A methionine just inside the N terminus marks this site on the target, a phage head-tail adapter protein from Sphingobium. Beside it lie a short helix, several strands and a loop carrying charged side chains.

Target sequence: MGMPVADLAAIHAAFADPVVYTGAGLTAAPLTAICSDVPADAFLGAGATARHISFEFRASDLPSAPGKGDIIVHDGVNWSVIDIVRRRDIAAWSLSVEKAL

The binder is a nanobody, numbered sequentially along its chain rather than by an antibody scheme.

Starting sequence: DVQLVESGGGLVQPGGSLRLSCAASESISSFYMMAWYRQGPGEQRELVAVILDDGSIKYADSVKGRFTISRDNAKNMVYLLMSNLRPEDTAVYYCNRGPDSPWGQGTQVTVSS

This is the structural model for those sequences.
Amino acid sequence: MGMPVADLAAIHAAFADPVVYTGAGLTAAPLTAICSDVPADAFLGAGATARHISFEFRASDLPSAPGKGDIIVHDGVNWSVIDIVRRRDIAAWSLSVEKAL
Amino acid sequence: DVQLVESGGGLVQPGGSLRLSCAASESISSFYMMAWYRQGPGEQRELVAVILDDGSIKYADSVKGRFTISRDNAKNMVYLLMSNLRPEDTAVYYCNRGPDSPWGQGTQVTVSS
């Protein structure tokens, strides 16, 4: 036995922002997600100037697996999902995004 | 099983500093999160600090401004730099990465008063 499962919820609450999600069987659903915004040189290597933006969702909040092209609205900015990683160890989905129109 | 080994604890005076280390038996770059917990005498284990794989950090209110969590993926190490230590920080400190991660032995921090 390790970290209590209840602490996963507390960690999510401490880090997560409100978002609106469309996809995975949802239409404009209010959810919460942990947003990360890092320089892409940590992700793409030295010399990169782009930003890597991702959203972490609890798997229990999505009725089905997320898909590429799903839409996340965060702080009035529309994001489109471009890559999907299932984080089974913490029961979450990590979604990499790019700005949508 | 990933083995996590805590070290760096000791006896310090109030106001002093310590750096705790958490060594992992495999690459921590695959871990979504790393956390420090502590357990004082007669208390439940409590969450102290969390660092996510993107570098995002949160602290318990009781340690905010005094403790710093960091990670070094190249060395498979997570650190907790504790400054301005108080007697209430006396505890066994543990690192952990999730519900399926066994607790290690921890490292004792004692702030003498």

All structures and binding changes here are computed, and none is measured at the bench. Each design is made from, and compared with, the current lead, which at first is the starting nanobody. Substitutions are always in the binder.

## Design 1

Problem: Is predicted binding worse or better with p.Tyr32Leu/p.Val50Met/p.Gly98Tyr?

Solution: Far worse, and the lead stays. In the lead, binder Tyr32 rests on target Glu56 and Ile90, Val50 meets target Ile11 and Phe15, and Gly98 forms a backbone hydrogen bond with target Met3. The variant cannot be placed reliably. A ring at 98 may crowd the interface, but the three effects cannot be separated.

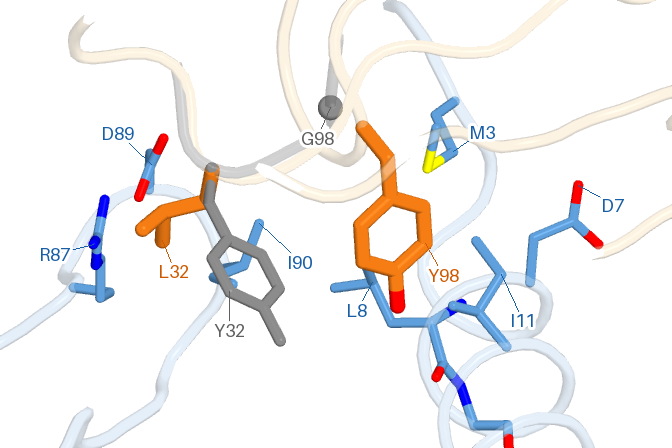
Binder p.Gly98Tyr/p.Tyr32Leu overlaid on the earlier pose near target Met3, Leu8 and Ile90, with old side chains gray, new ones orange and target residues blue. Throughout, dashed lines are the polar contacts of just the one model drawn; the text goes by what most predictions agree on, which may be fewer bonds.

## Design 2

Problem: Does p.Lys58Asn/p.Asp100Thr cost anything in predicted binding?

Solution: Yes, some is lost, and the pair is dropped. Binder Lys58 lies against target Ala14 and Phe15, while binder Asp100 has no consistent partner. The variant's position is uncertain, so contacts cannot say which substitution is responsible.

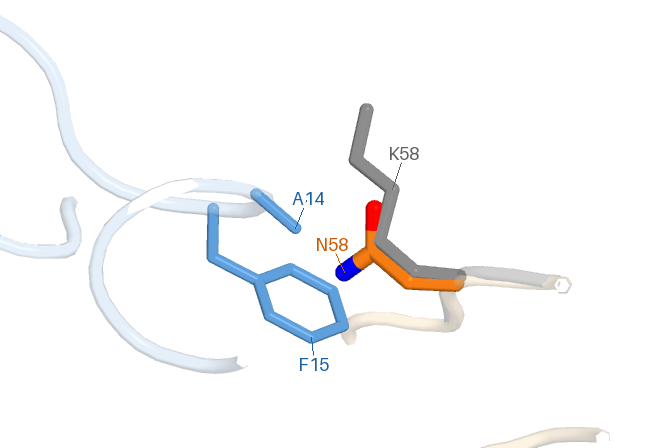
p.Lys58Asn overlaid on the earlier pose beside target Ala14 and Phe15.

## Design 3

Problem: Suppose we swap in p.Tyr32Asp/p.Asp54Asn. Is that a predicted upgrade?

Solution: Yes, and it becomes the current lead. Binder Asp32 keeps the tyrosine's contact with target Ile90 and forms a salt bridge with target Arg87, although it sits near the similarly charged target Glu56. Binder Asn54 still touches target Ser36 and adds a hydrogen bond to the target's Cys35 backbone, which an amide can donate and a carboxylate cannot. Either substitution could supply the gain.

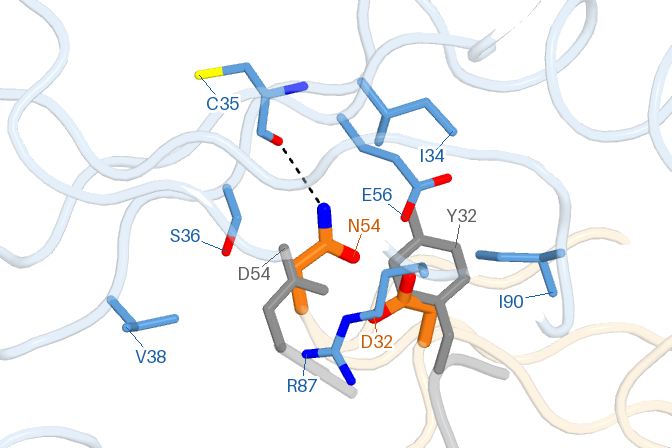
p.Tyr32Asp/p.Asp54Asn among target Cys35, Ser36, Glu56, Arg87 and Ile90.

## Design 4

Problem: Is p.Met33Ile/p.Ala35Phe/p.Gly98Phe harmful or helpful to modelled binding?

Solution: Very harmful, apparently, so the lead is unchanged. Binder Met33 reaches target Met3, Ile11 and Ile90, while Ala35 grazes target Met3 and Gly98 bonds to its backbone. No dependable pose emerges for the variant. Two added rings and a branched side chain may overfill the space around that methionine.

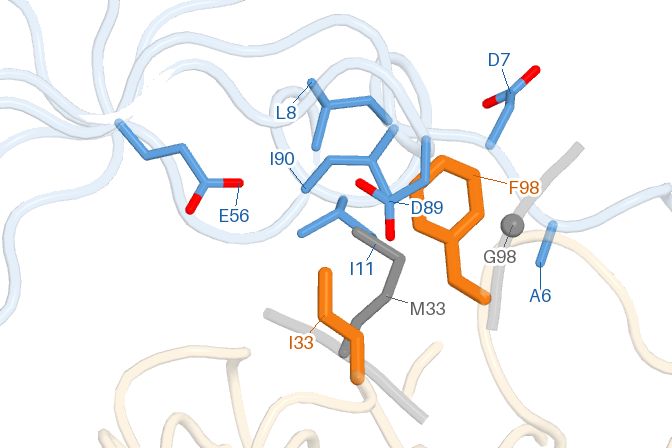
p.Gly98Phe/p.Met33Ile near target Leu8, Ile11 and Ile90.

## Design 5

Problem: We are deciding whether to order p.Pro99Ser. Is it expected to bind better or worse than the current lead?

Solution: About the same, so proline stays. Binder Pro99 bonds to the target's Gly2 backbone and lies on target Val5 and Leu8. Serine keeps that bond, gives up the nonpolar contacts and hydrogen-bonds to the target's Asp89 backbone. Binder Trp103 loses some of its hold on the target's N terminus, while binder Ala35 and Leu47 gain contacts. The trades seem to cancel.

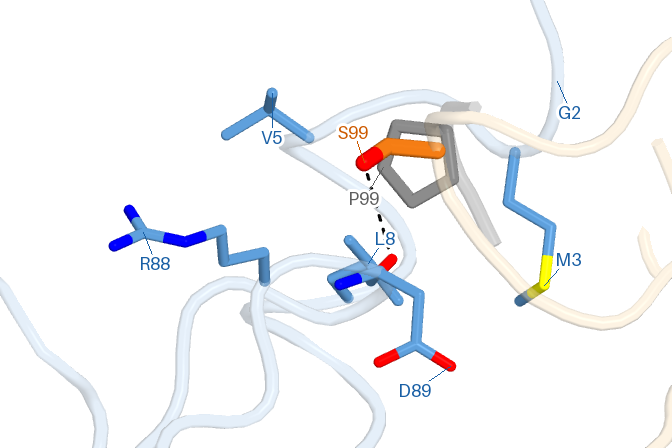
p.Pro99Ser with target Gly2, Val5, Leu8 and Asp89.

## Design 6

Problem: Good or bad for predicted binding: p.Gly98Leu?

Solution: Very bad, and it is discarded. Glycine's backbone bond to target Met3 gives way to a complex that cannot be modelled with confidence. This substitution alone suffices for the loss, suggesting that binder position 98 lacks room for a large side chain or needs glycine's backbone freedom.

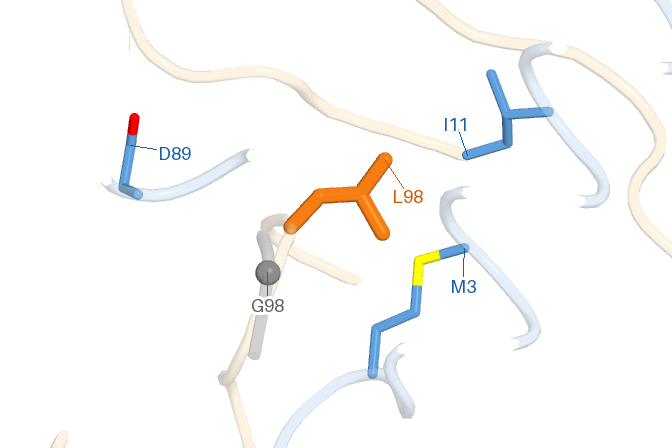
p.Gly98Leu near target Met3, Ile11 and Asp89.

## Design 7

Problem: Is computed binding worse or better with p.Asp53Arg?

Solution: Better, making this the current lead. Binder Asp53 has no regular target contact, and the arginine sits near target Arg87, a pairing of like charges that does not explain the gain. The benefit may be indirect: binder Leu47 now meets target Ile11 and binder Asn54 hydrogen-bonds to target Ser36, though binder Asp32 also comes near the acidic target Asp89.

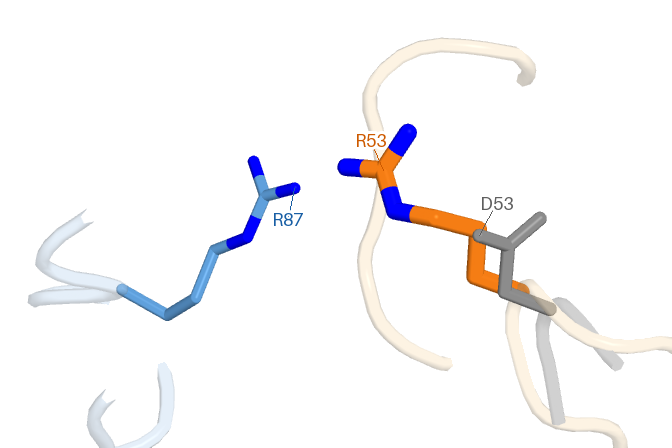
p.Asp53Arg beside target Arg87.

## Design 8

Problem: Does p.Ile57Ala/p.Gly98Arg/p.Pro99Phe carry a cost in predicted binding?

Solution: Yes, a large one, and the lead stands. Binder Ile57 only brushes target Phe15, and Gly98 lightly touches target Gly2, Met3 and Asp89. Binder Pro99 fits against target Met3, Val5 and Leu8. The variant finds no trustworthy placement. Bulk at 98 is a plausible cause, but the other substitutions may contribute.

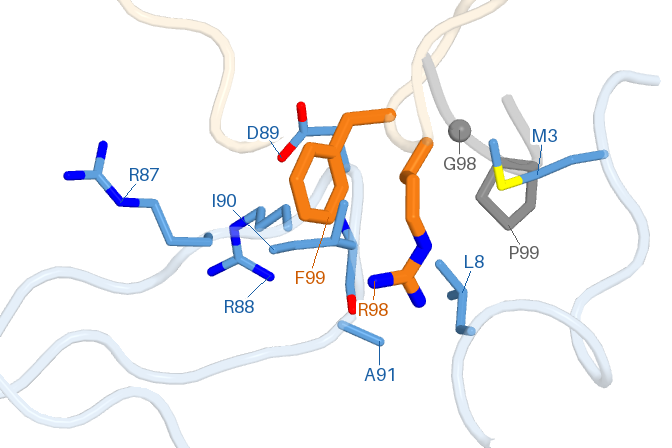
p.Pro99Phe/p.Gly98Arg overlaid on the earlier pose near target Met3, Leu8 and Asp89.

## Design 9

Problem: Suppose we introduce p.Leu52Trp. Would modelled binding get an upgrade?

Solution: No, a downgrade, so leucine stays. Binder Leu52 sits against target Phe15 and Ile34. Tryptophan keeps the target Ile34 contact, reaches target Ile11 and hydrogen-bonds to target Glu56, but leaves Phe15. The pose shifts, giving binder Asp32 new bonds to target Asp89 while binder Met33 loses target Met3 and Leu8. The larger ring seems to disturb more than it adds.

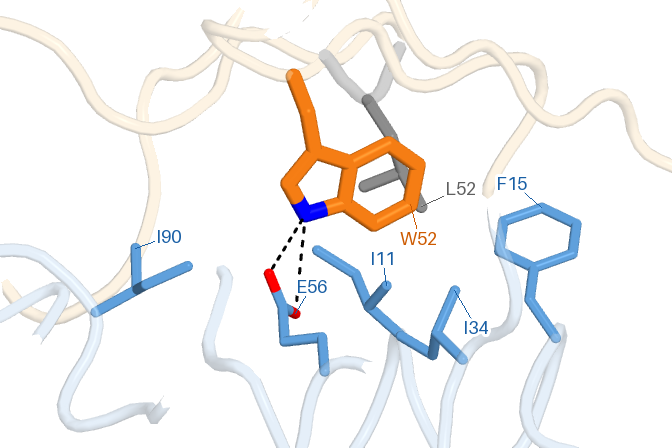
p.Leu52Trp among target Ile11, Phe15, Ile34 and Glu56.

## Design 10

Problem: Is p.Arg97Tyr predicted to be harmful or helpful?

Solution: Neither, apparently, and arginine is kept. Binder Arg97 forms a salt bridge with target Asp89, whereas tyrosine merely skims target Met3. Binder Pro99 also loses touch with that methionine. The salt bridge appears dispensable, perhaps because water competes well for both charges.

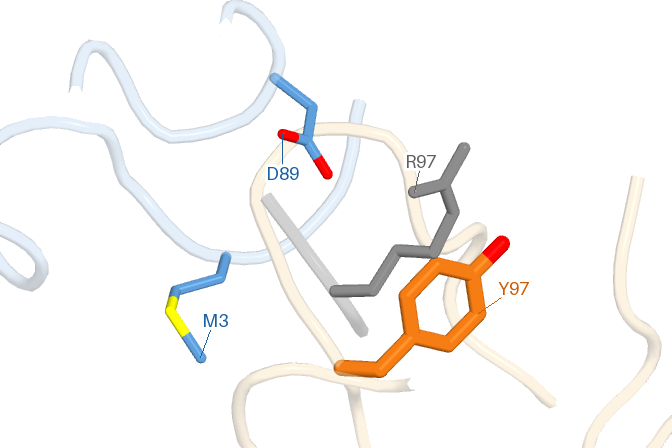
p.Arg97Tyr with target Met3 and Asp89.

## Design 11

Problem: Before we order p.Asp32Tyr/p.Ser101Gly, is it expected to bind better or worse than the current lead?

Solution: Far worse, so it is set aside. Restoring binder Tyr32 trades the salt bridge with target Arg87 for contact with target Glu56, keeping target Ile90. Binder Gly101 lacks the serine's backbone bond to target Gly2. Binder Ser30 gains a bond to target Arg87, but binder Pro99 and Trp103 both loosen from the target's N-terminal segment. That loosening may matter, although neither substitution is tested alone.

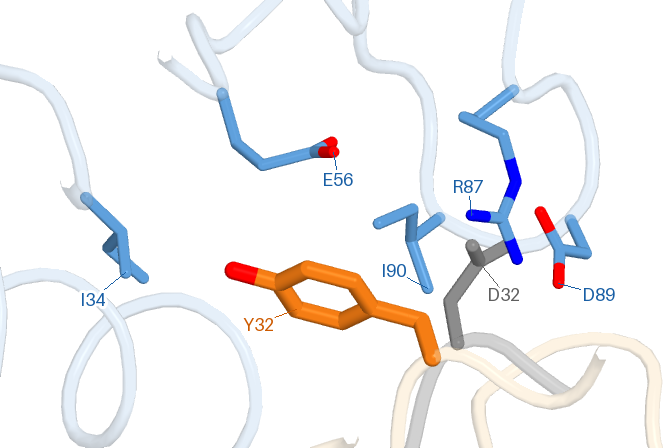
p.Asp32Tyr near target Glu56, Arg87 and Ile90.

## Design 12

Problem: Good or bad for computed binding: p.Asp32Met/p.Asn54Phe/p.Ser56Met?

Solution: Good, and all three enter the current lead. Binder Met32 lies along target Arg87 and Ile90, giving up the salt bridge but also the like-charge encounters with target Glu56 and Asp89. Binder Phe54 exchanges a hydrogen bond to target Ser36 for broader contact with target Ser36, Val38 and Phe43. Binder Met56 keeps target Phe15 and extends to target Ile34. Covering more nonpolar surface probably helps, but the credit belongs to the set.

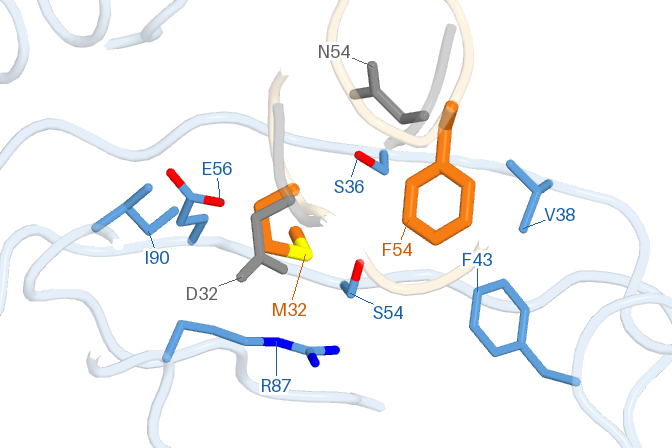
p.Asp32Met/p.Asn54Phe among target Ser36, Val38, Phe43, Arg87 and Ile90.

## Design 13

Problem: Does predicted binding get worse or better with p.Ser30Gly/p.Leu52Asp/p.Gly98Gln?

Solution: Far worse, and none is kept. Binder Ser30 has only a glancing contact with target Arg87, Leu52 covers target Phe15 and Ile34, and Gly98 skirts the target's N terminus. The variant has no reliable pose. A carboxylate on a hydrophobic patch and a side chain at 98 are both plausible liabilities.

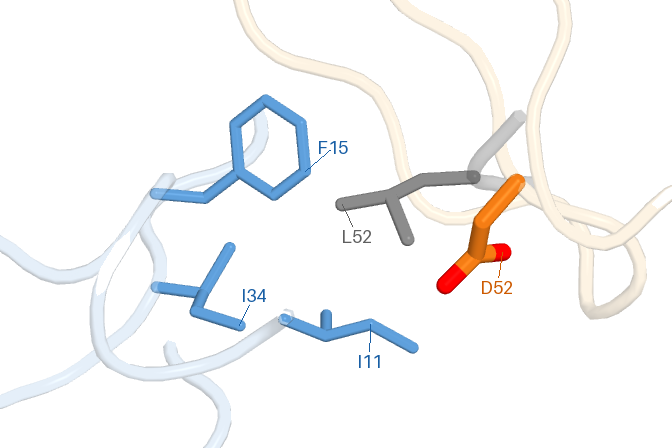
p.Leu52Asp near target Ile11, Phe15 and Ile34.

## Design 14

Problem: Does p.Asn96Asp/p.Gly98Leu cost us any modelled binding?

Solution: Yes, a great deal, so the lead holds. Binder Asn96 hydrogen-bonds to the target's Met3 backbone, with Gly98 close by, and the variant cannot be positioned with any certainty. Aspartate lacks the amide's hydrogen-bond donor, but Leu98 alone causes a large drop in design 6, so the aspartate's effect remains unknown.

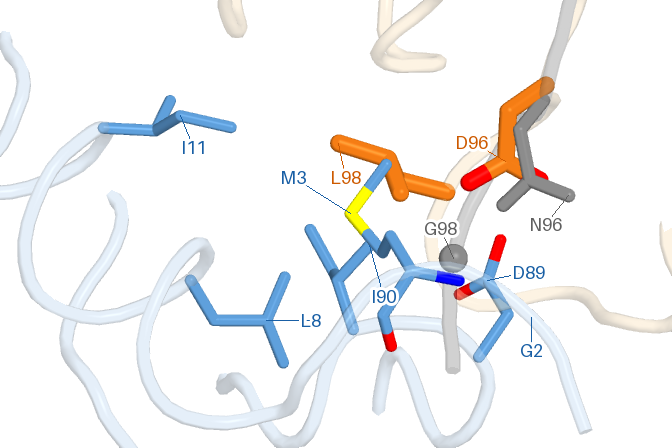
p.Gly98Leu/p.Asn96Asp overlaid on the earlier pose near target Gly2, Met3 and Asp89.

## Design 15

Problem: Suppose p.Lys58Asn goes in by itself. Is that a predicted upgrade?

Solution: Yes, and it becomes the current lead. Binder Asn58 touches target Ala14 and Phe15 just as lysine does, so the contacts do not explain the gain. A shorter, neutral side chain may suit this nonpolar spot. The loss in design 2 could therefore reflect p.Asp100Thr or the different lead used there.

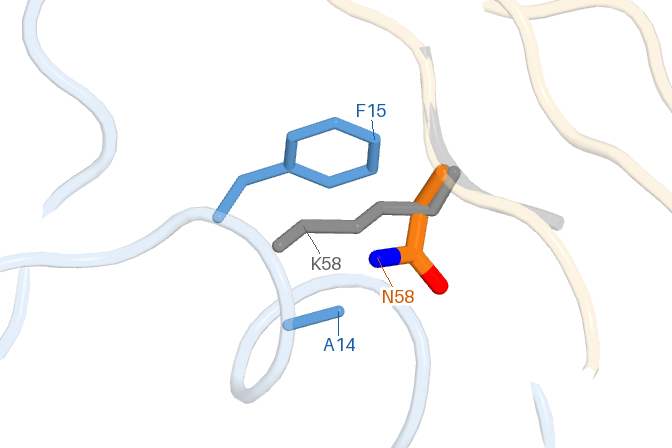
p.Lys58Asn beside target Ala14 and Phe15.

## Design 16

Problem: Is p.Arg53Gly harmful or helpful to computed binding?

Solution: Very harmful, apparently, and arginine remains. Glycine removes the like-charge pairing with target Arg87 and makes no lasting contact of its own. Meanwhile binder Met32 loses target Arg87 and Ile90, and binder Met33 loses target Leu8. Together with design 7, this suggests that Arg53 helps position the neighboring binder loop.

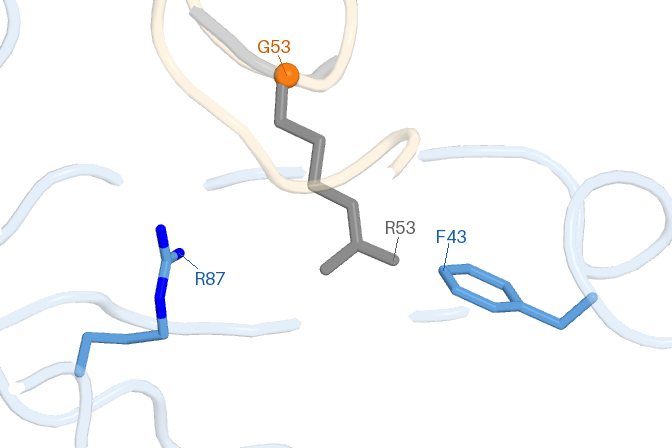
p.Arg53Gly near target Phe43 and Arg87.

## Design 17

Problem: We are weighing an order for p.Leu52Pro. Is its expected binding better or worse than the current lead's?

Solution: Far worse, so it is rejected. Binder Leu52 covers target Phe15 and Ile34, while the proline variant yields no credible placement. Proline has less reach and no backbone NH, so it may both uncover the patch and distort CDR2.

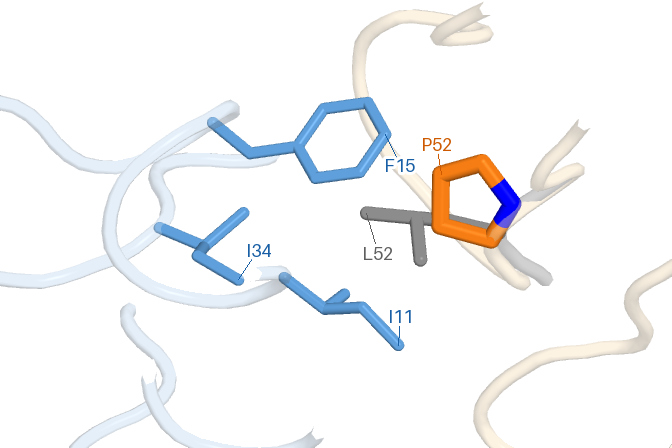
p.Leu52Pro overlaid on the earlier pose near target Ile11, Phe15 and Ile34.

## Design 18

Problem: Good or bad for predicted binding: p.Gly98Leu in the current lead?

Solution: Very bad, and glycine stays. Binder Gly98 just grazes target Gly2 and Met3, whereas leucine bonds to the target's Met3 backbone and touches target Asp89. However, binder Asn96 loses its bond to that methionine, Arg97 loses its salt bridge, and Leu47 leaves target Ile11. Making room for leucine appears to unseat other residues.

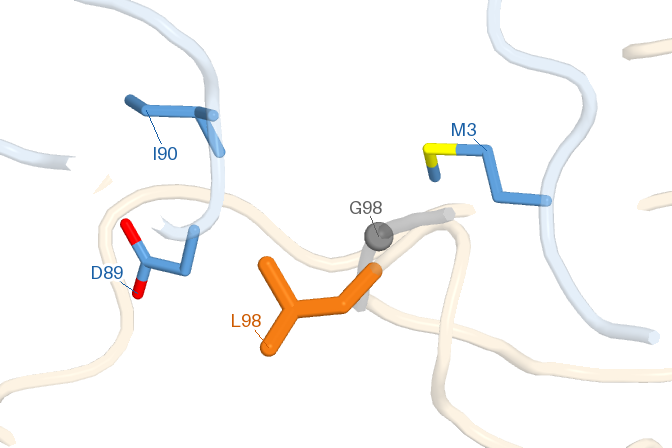
p.Gly98Leu with target Met3, Asp89 and Ile90.

## Design 19

Problem: Is modelled binding worse or better with p.Pro99Gly?

Solution: Far worse, leaving the lead intact. Glycine gives up proline's contacts with target Met3, Val5 and Leu8, and its backbone bonds to target Met3 and Asp89 instead of Gly2. Binder Asn96 and Trp103 also lose their bonds to the target's N terminus. Since serine is tolerated in design 5 without the nonpolar contacts, added flexibility and altered backbone pairing are likelier causes.

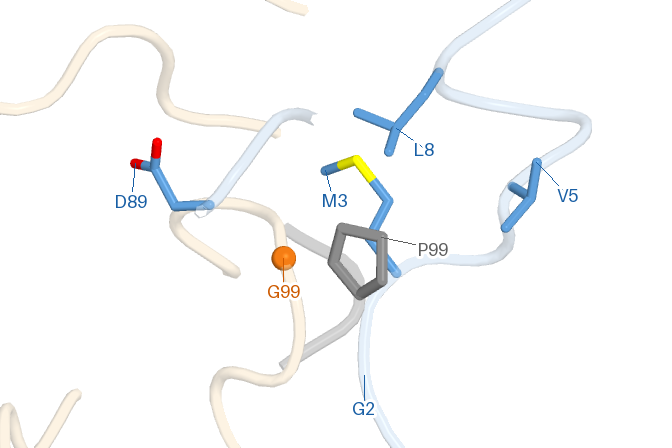
p.Pro99Gly with target Gly2, Met3, Val5, Leu8 and Asp89.

## What the target favors

The best overall is design 15, which differs from the start by p.Tyr32Met/p.Asp53Arg/p.Asp54Phe/p.Ser56Met/p.Lys58Asn. It is predicted to bind far better than the starting nanobody, with a confidently modelled interface.

Final sequence: DVQLVESGGGLVQPGGSLRLSCAASESISSFMMMAWYRQGPGEQRELVAVILRFGMINYADSVKGRFTISRDNAKNMVYLLMSNLRPEDTAVYYCNRGPDSPWGQGTQVTVSS

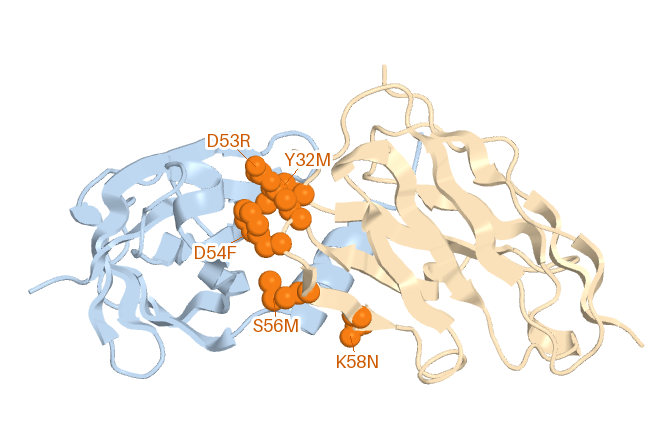
The final complex, with the target pale blue, the binder pale orange and side chains that differ from the start as orange spheres.

The predictions favor a close fit around the target's N terminus. Binder Asn96, Pro99, Ser101 and Trp103 hydrogen-bond to the backbone of target Gly2 and Met3, while binder Met33 and Tyr37 lie against that methionine and Tyr37 bonds to target Asp7. Binder position 98 is best left as glycine, and position 99 accepts proline or serine.

Across target Ile11, Phe15 and Ile34, they favor medium-sized hydrophobic side chains: binder Leu47, Val50, Leu52 and Met56, with neutral Asn58 at the edge. Binder Phe54 on target Ser36 and Val38, and binder Met32 on target Arg87 and Ile90, are favored as a group with Met56. Charge pairing is a poor guide here, since binder Arg53 is preferred despite nearby target Arg87, and the salt bridge from binder Arg97 is replaceable.

The predictions argue against bulk at binder position 98, glycine at 53 or 99, and tryptophan or proline at 52.